# Shaping a minibinder against a methyltransferase DNA-binding domain

A tyrosine on one of the target's helices is the most distinctive residue of this site, an aromatic ring among valines, prolines, methionines and scattered arginines. The target is a methylated-DNA-[protein]-cysteine S-methyltransferase DNA binding domain-containing protein from Hyphomicrobiales, and the sequence used may be just one domain of it.

Target sequence: MKSWTDRLNTPGVNGIRATPRTMGDVVEGQPMLVPTPRQVDDFIRTIPTGQSLSVRELRSGLARRHGADVTCPVTIGYHLRTVAEAANEDIERGMAIADVTPFWRVLDGKTPTTGRLSFGAAFVREQREREGLEP

Starting design, a minibinder of 75 residues: NEEEEEIQKIIESAKFFYSLYEEIQSQELYEKFEKVAKKMPPKEAEELLDDFLEALEDFDEDELDEFIEELEELI

The two are predicted to dock like this:
């Protein structure tokens, strides 16, 4: 079974594809980024301490960075989980929290992904509170 | 016929998003989705698609297994 760190470093199916169907905030035919988990991780690392992005804002930033109109609204959740779980594996290996990907600047208590984290939602709440973000 | 075309588009959307996940090797989920969706009016099939995509979004093997079991009951 692949570790989350291995999943983070496996690109999978990715690239810019035509949006297949109008749904939510995406429209059929728009150039849609299907990101790699590494692309999501790299973007989150650019968020400064004390700032946050909603998932929608993250998707908008990813699309802009990679030359698409939108980012896939489905795979983004899986990639967010992959990033957060891989960061937890880094912490378990002894990496300082200041050096891990700051996934709590996107995930909050209301994000469904937060409820699925193997290490619990309390970590996200605690880090957000330390940075003055809403939990 | 227009309903059949709408259903087919829903099924193709499911296939598109399913295919983005290398970690999901089972054709069972997609095949069962297709069977159930073909029996429904388009509005109900669209709701089923929403449930399918939600199960994919945060990928949880237990939730996916529960979704498969629900599909089996509807076949």
């Amino acid at each position: 079974m692949k570790s989350w760190t291995d999943r983070l470093n496996t690109p999978g199916v990715n690239g810019i594809r035509a949006t297949p169907r109008t749904m939510g905030d995406v429209v059929e035919g728009q150039p849609m980024l299907v990101p790699t988990p590494r692309q999501v991780d790299d973007f989150i690392r650019t968020i400064p301490t004390g700032q946050s992005l909603s998932v929608r804002e993250l998707r908008s930033g990813l699309a802009r960075r990679h030359g698409a109109d939108v980012t896939c609204p489905v795979t983004i959740g899986y990639h967010l989980r992959t990033v957060a779980e891989a960061a937890n594996e880094d912490i378990e290996r002894g990496m300082a929290i200041a050096d891990v990907t700051p996934f709590w600047r996107v995930l909050d208590g209301k994000t469904p992904t937060t409820g699925r984290l193997s290490f619990g939602a309390a970590f996200v709440r605690e880090q957000r509170e330390r940075e003055g973000l809403e939990p | 016929n227009e309903e059949e075309e709408e259903i087919q588009k829903i099924i193709e959307s499911a296939k598109f998003f399913y295919s983005l996940y290398e970690e999901i090797q089972s054709q069972e989920l997609y095949e069962k989705f297709e069977k159930v969706a073909k029996k429904m009016p388009p509005k109900e099939a669209e709701e089923l698609l929403d449930d399918f995509l939600e199960a994919l979004e945060d990928f949880d093997e237990d939730e996916l297994d529960e979704f498969i079991e629900e599909l089996e009951e509807l076949i």

Every structure and outcome here is computed, with a model's assessment of the interface, rather than an experiment, settling each verdict. Each round mutates the best design so far, the incumbent, and is compared with it.

At the start, F16, F17, L20 and Y21 on binder helix 1 lie across a largely nonpolar target surface. Helix 3 reaches target R21, M23, V74 and R116, and F59 in the following loop meets the tyrosine, Y78.

## Round 1: L20Y and E22L

Together, L20Y and E22L are predicted to weaken binding greatly. In the incumbent, L20 rests against target V13, V34 and T75, while E22, in the loop after helix 1, grazes target T10, G12 and V13. The variant has no reliable modelled placement. A tyrosine may be too bulky here, but the loop mutation could also be responsible.

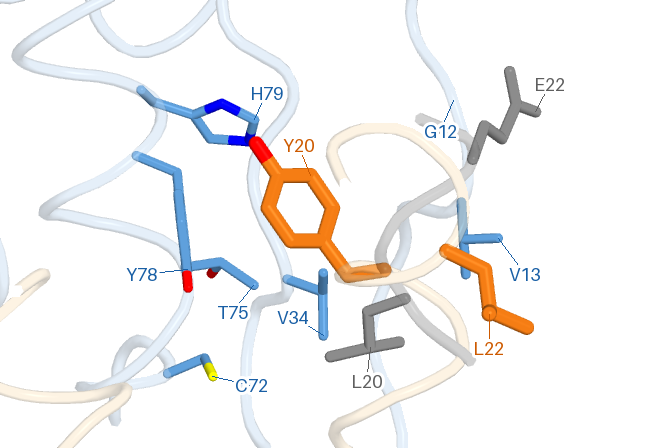
L20Y and E22L near target V13, V34 and T75, with old side chains gray, new ones orange and target residues blue. Dashes in these pictures mark polar contacts in a single prediction; some don't hold up in repeat predictions, and the text doesn't count them.

## Round 2: L20A and E22G

With L20A and E22G, the design is predicted to bind better and becomes the incumbent. Alanine only brushes the residues the leucine pressed against, and G22 stays lightly in touch with the target loop. Nearby, binder S19 gains contact with target V13, including a hydrogen bond between their backbones, and F16 reaches target V34.

Binder Y21 loses its packing against target V74, and E63 its salt bridge to target R116. My inference is that smaller residues let helix 1 settle closer, though the two mutations cannot be separated.

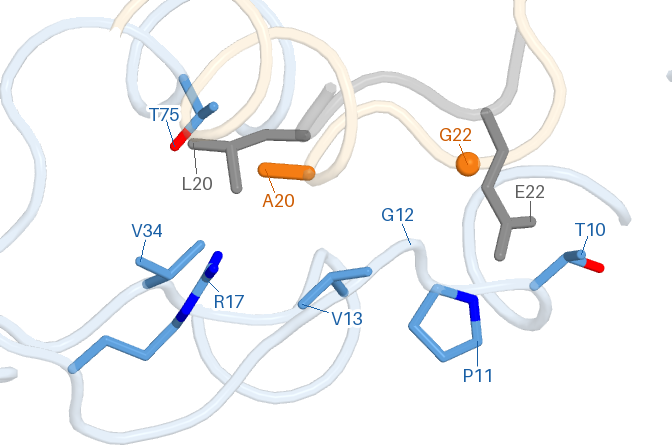
L20A and E22G beside target T10, G12, V13, V34 and T75.

## Round 3: A20E and L53I

The pair A20E and L53I is predicted to bind far worse, and the model cannot place it with confidence. Glutamate would bring a charge close to target V13 and V34, a plausible cost. On helix 3, isoleucine also changes the shape of the side chain that meets target M23.

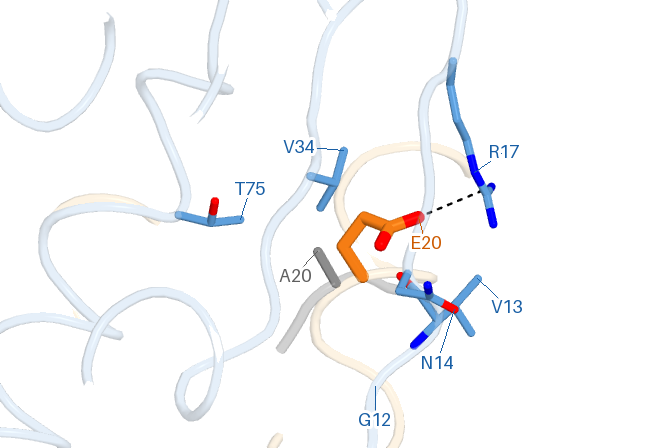
A20E among target G12, V13, N14, V34 and T75.

## Round 4: F16S and L53V

F16S with L53V sharply weakens predicted binding. The F16 ring spans target R17, P20, M32 and V34, a surface serine is too small to cover, and valine shortens the reach toward target M23. No trustworthy complex emerges, so lost nonpolar packing is only a likely explanation.

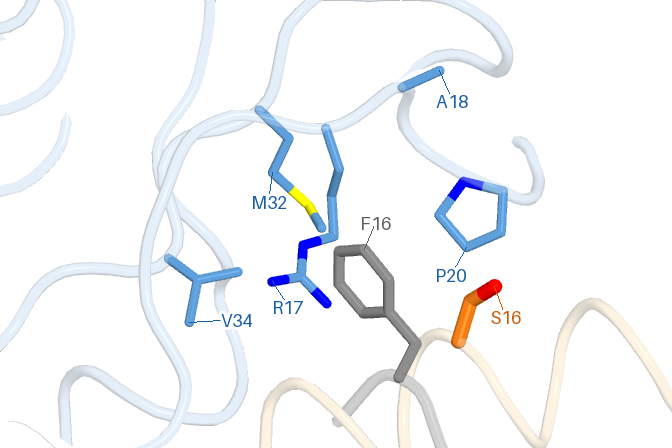
F16S facing target R17, P20, M32 and V34.

## Round 5: Y21F and L49I

Predicted binding is essentially unchanged by Y21F and L49I, so the incumbent stays. Phenylalanine gives up the tyrosine's hydrogen bond to the backbone of target V74, but lies against that residue as well as T75 and Y78. On helix 3, I49 meets target R21 just as leucine did. The hydroxyl looks dispensable, perhaps because packing compensates.

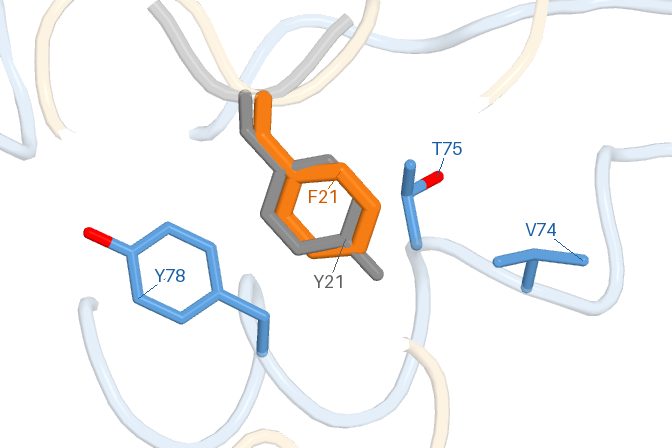
Y21F alongside target V74, T75 and Y78.

## Round 6: F17V and S19N

A design carrying F17V and S19N is predicted to bind much worse, with no dependable docked arrangement. F17 normally fills the space among target P20, M23, C72 and V74, which valine would probably leave partly empty. Asparagine also adds bulk where the binder's backbone pairs with that of target V13.

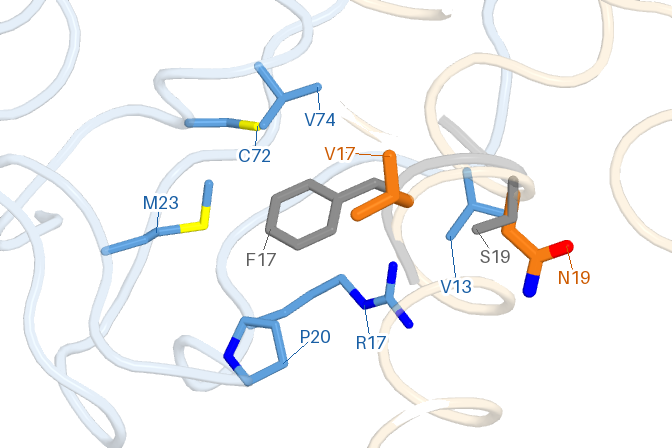
F17V and S19N, laid onto the earlier design's pose, near target V13, P20, M23, C72 and V74.

## Round 7: F16L and F17L

F16L and F17L are predicted to weaken binding severely. The two rings cover adjoining target patches, one around M32 and V34 and the other around M23 and V74, and without them the model finds no convincing placement. Leucine is still nonpolar, which suggests that size or flatness matters at one or both positions.

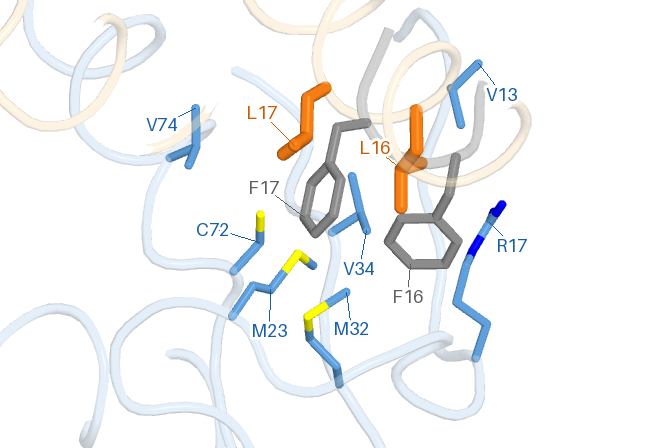
F16L and F17L by target R17, M23, M32, V34, C72 and V74.

## Round 8: F17Y, A20G, Y21F and E57K

Combining F17Y, A20G, Y21F and E57K brings a large drop in predicted binding. Y17 keeps the phenylalanine's neighbors, G20 touches the target only lightly, F21 sits as in round 5, and K57 on helix 3 meets target V74 as glutamate did.

Binder S13 gains contact with target P20, but S19 loses its hold on target V13, and D58 loses a backbone hydrogen bond to target R116. A hydroxyl in the nonpolar pocket around position 17 could be costly, though nothing isolates it.

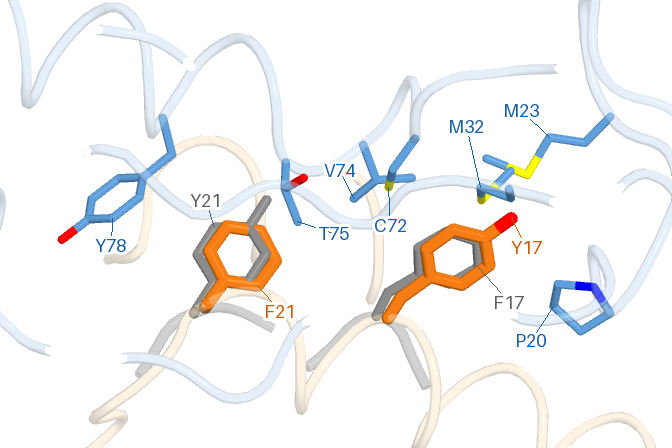
F17Y and Y21F against target P20, M23, C72, V74, T75 and Y78.

## Round 9: E57M and D58K

E57M and D58K are predicted to strengthen binding, and both are carried forward. Methionine offers target V74 a nonpolar partner in place of a charged one, and binder L53 gains contact with target R21.

K58, at the end of helix 3, keeps the backbone hydrogen bond to target R116 but trades a salt bridge for a nearby like charge. That salt bridge appears expendable. Methionine is the more obvious source of the gain, but the lysine may contribute in ways the contacts do not show.

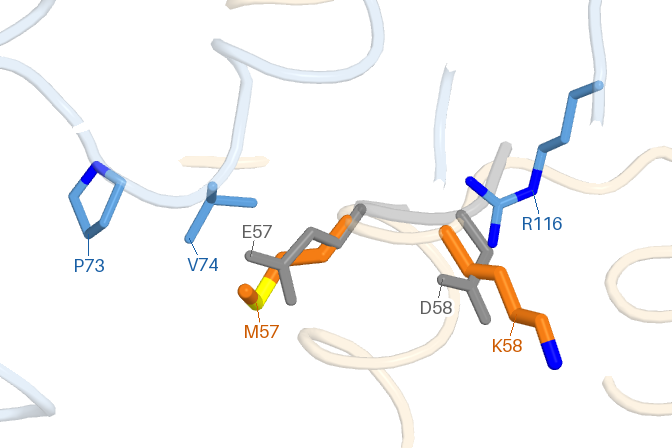
E57M and D58K next to target P73, V74 and R116.

## Round 10: E23R, L53A, F59I and E61Y

The set E23R, L53A, F59I and E61Y is predicted to bind far worse and yields no credible complex. Arginine reverses the loop charge that pairs with target K2, alanine withdraws from target R21 and M23, and isoleucine replaces the ring beside target Y78. E61, on helix 4, only skims target M1 in the incumbent. Several of these changes could be harmful.

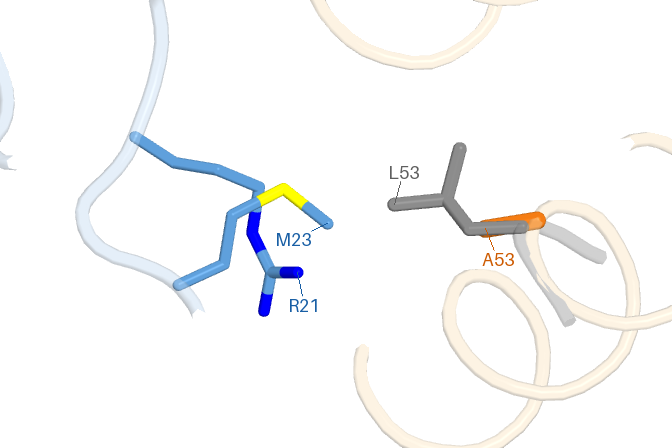
L53A, laid onto the earlier design's pose, opposite target R21 and M23.

## Round 11: S19N, A20L, Y21F and I24P

Predicted binding falls steeply with S19N, A20L, Y21F and I24P. Leucine regains its contacts with target V13, V34 and T75, but N19 lacks the backbone hydrogen bond to V13, and F21 meets only target V74 and Y78. In the loop, proline loses the isoleucine's contacts with target R7 and Y78.

Binder F16 also leaves target V34, and E23 loses its salt bridge to target K2. This looks like a partial reversal of round 2, possibly compounded by a stiffer loop.

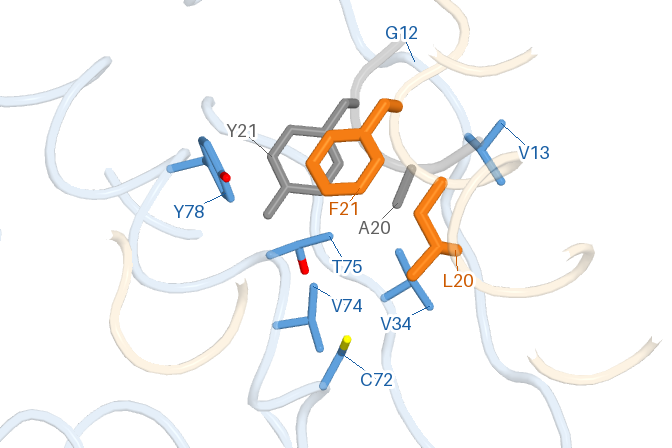
A20L and Y21F near target V13, V34, V74, T75 and Y78.

## Round 12: P42A and F59M

P42A plus F59M is predicted to weaken binding greatly. Position 42, on helix 3, makes no lasting contact with either side chain. Methionine reaches beyond target Y78 to G77, R81, P112, T113 and R116, and binder L56 gains contacts with target V74 and Y78.

Meanwhile, binder S19 and Y21 lose their hydrogen bonds to the target backbone. The new contacts may come at the expense of helix 1's seating.

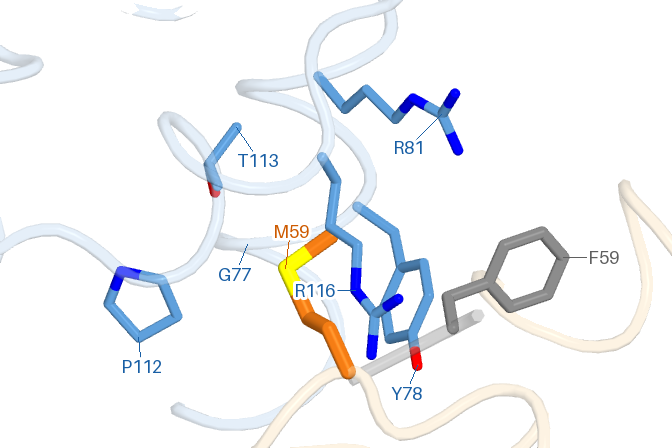
F59M among target G77, Y78, R81, P112, T113 and R116.

## Round 13: S19A and F59M

With S19A and F59M, the design is predicted to bind much worse. Its pose shifts, and M59 lies against target G77, Y78 and T113. A19 still touches target V13 but without the backbone hydrogen bond, while binder Y21 loses its bond to target V74 and its contact with T75. The resemblance to round 12 casts suspicion on the shared methionine.

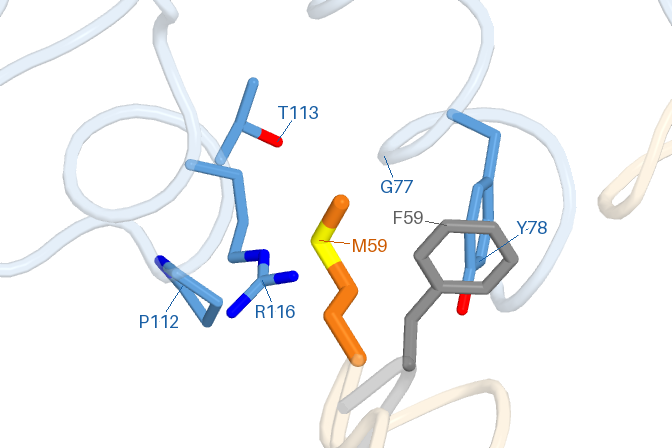
F59M near target G77, Y78 and T113, with the old binder laid onto the new pose.

## Round 14: S13I, A20G, Y21F and Q27D

S13I, A20G, Y21F and Q27D together are predicted to bind better, giving a new incumbent. On helix 1, isoleucine lies against target P20 and R21, which serine hardly reached. G20 forms a backbone hydrogen bond to target N14, and F21 trades its hydrogen bond for packing against target V74. Loop position 27 stays clear of the target.

Binder D60 and E61 gain salt bridges to target R116 and R81, respectively. The credit cannot be divided, but A20G and Y21F also appeared in round 8, so that loss more likely involves F17Y or E57K.

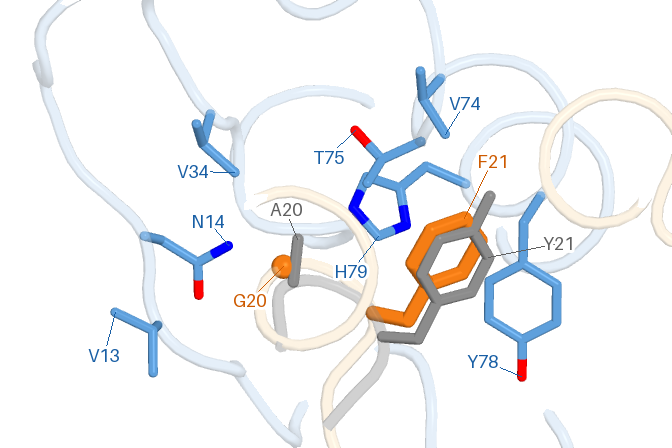
Y21F and A20G beside target V13, N14, V34, V74, T75 and Y78.

## Round 15: F16V and F21Y

F16V and F21Y are predicted to weaken binding. Valine keeps only target P20, letting go of R17, M32 and V34, and binder S19 detaches from target V13. Y21 recovers its hydrogen bond to target V74, and G20 gains one to target H79. Since the swap at 21 made little apparent difference in round 5, the missing ring at 16 is the likelier cause.

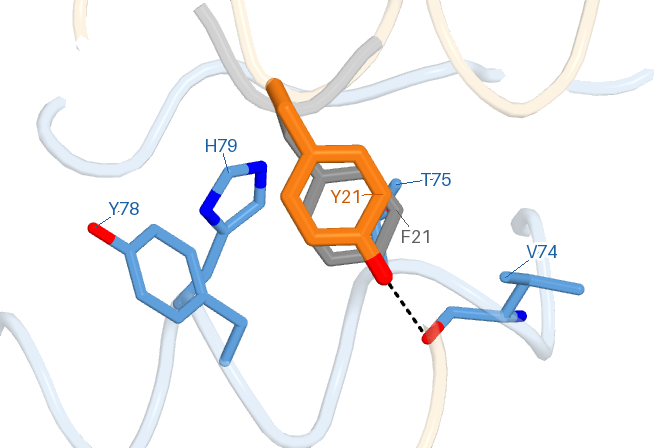
F21Y by target V74, T75, Y78 and H79.

## Round 16: S19A and A55V

The variant with S19A and A55V is predicted to bind worse. A19 loses both the packing and the backbone hydrogen bond with target V13, while position 55 on helix 3 makes no persistent contact either way. Alanine could form the same backbone bond, so serine may help by setting the local geometry. An internal effect of V55 remains possible.

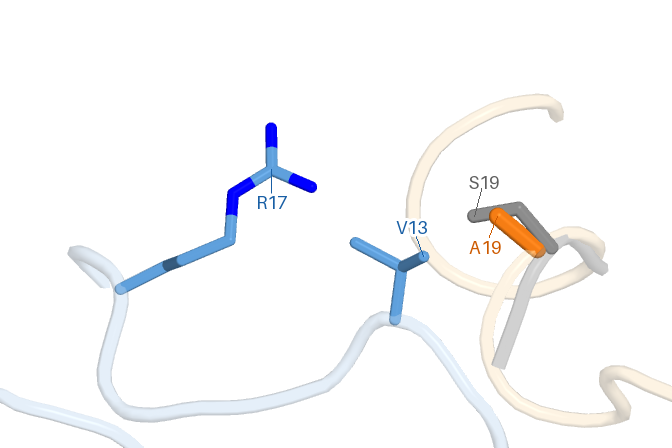
S19A near target V13 and R17.

## Round 17: E23N and D60T

Binding is predicted to weaken with E23N and D60T, both in loops. N23 gains contact with target R7 and a hydrogen bond to Y78, but loses the salt bridge to K2. T60 touches target R116 without pairing with its charge, and binder E61 loses its bridge to target R81. Neutral contacts seem a poor exchange for these ion pairs.

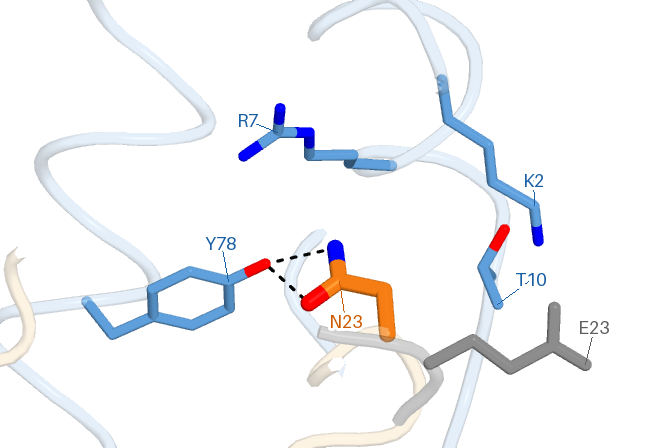
E23N among target K2, R7, T10 and Y78.

## Round 18: F17Y, I24E, M57E and F59M

F17Y, I24E, M57E and F59M are predicted to weaken binding by a wide margin. Y17 and M59 keep their predecessors' partners. E24 leaves target Y78 for R7 and a salt bridge with K2, and E57 only grazes target V74. Binder K58 and D60 lose their polar links to target R116.

Reduced nonpolar packing is a plausible cause, and F17Y and F59M have each featured in earlier losses.

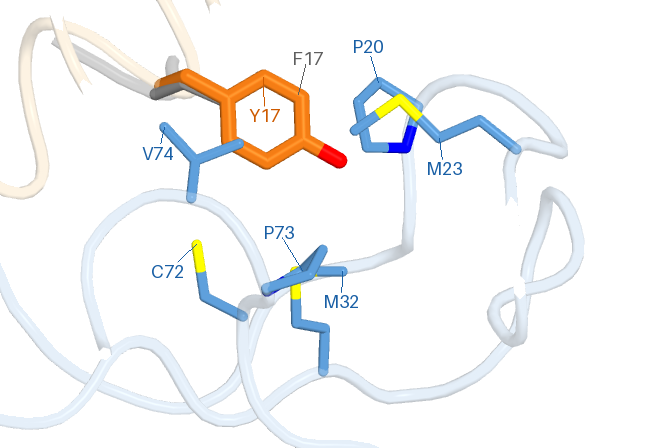
F17Y surrounded by target P20, M23, M32, C72 and V74.

## What the predictions favor

The round 14 design is the best overall. It carries S13I, L20G, Y21F, E22G, Q27D, E57M and D58K, has a confidently modelled interface, and is predicted to bind far better than the start.

Final design: NEEEEEIQKIIEIAKFFYSGFGEIQSDELYEKFEKVAKKMPPKEAEELLDDFLEALMKFDEDELDEFIEELEELI

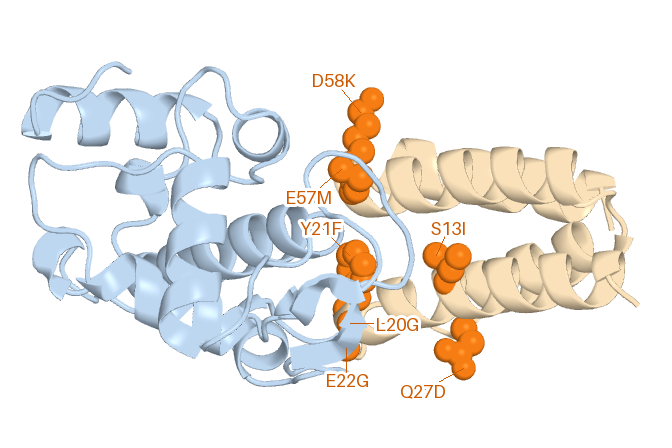
The final complex, with the target pale blue, the binder pale orange and side chains that differ from the start as orange spheres.

Because mutations always came in groups, these preferences are inferences. The predictions favor an interface centered on binder helix 1, with phenylalanines at 16 and 17 covering target P20, M23, M32, V34, C72 and V74. Position 21 suits either aromatic residue tried, and isoleucine at 13 extends the patch toward target R21. Serine at 19 and glycine or alanine at 20, with glycine at 22, appear to let the backbone approach target V13 and N14.

Around this core, the favored residues are L53 against target M23, M57 against V74, and I24 and F59 against Y78. Acidic residues at 23, 46, 50, 60 and 61 pair with the target's basic rim, although position 58 accepts lysine.

The changes to avoid are smaller side chains at 16 or 17, tyrosine at 17, bulk or charge at 20, and replacement of S19, L53 or F59. Extra contacts elsewhere are not predicted to make up for loosening helix 1.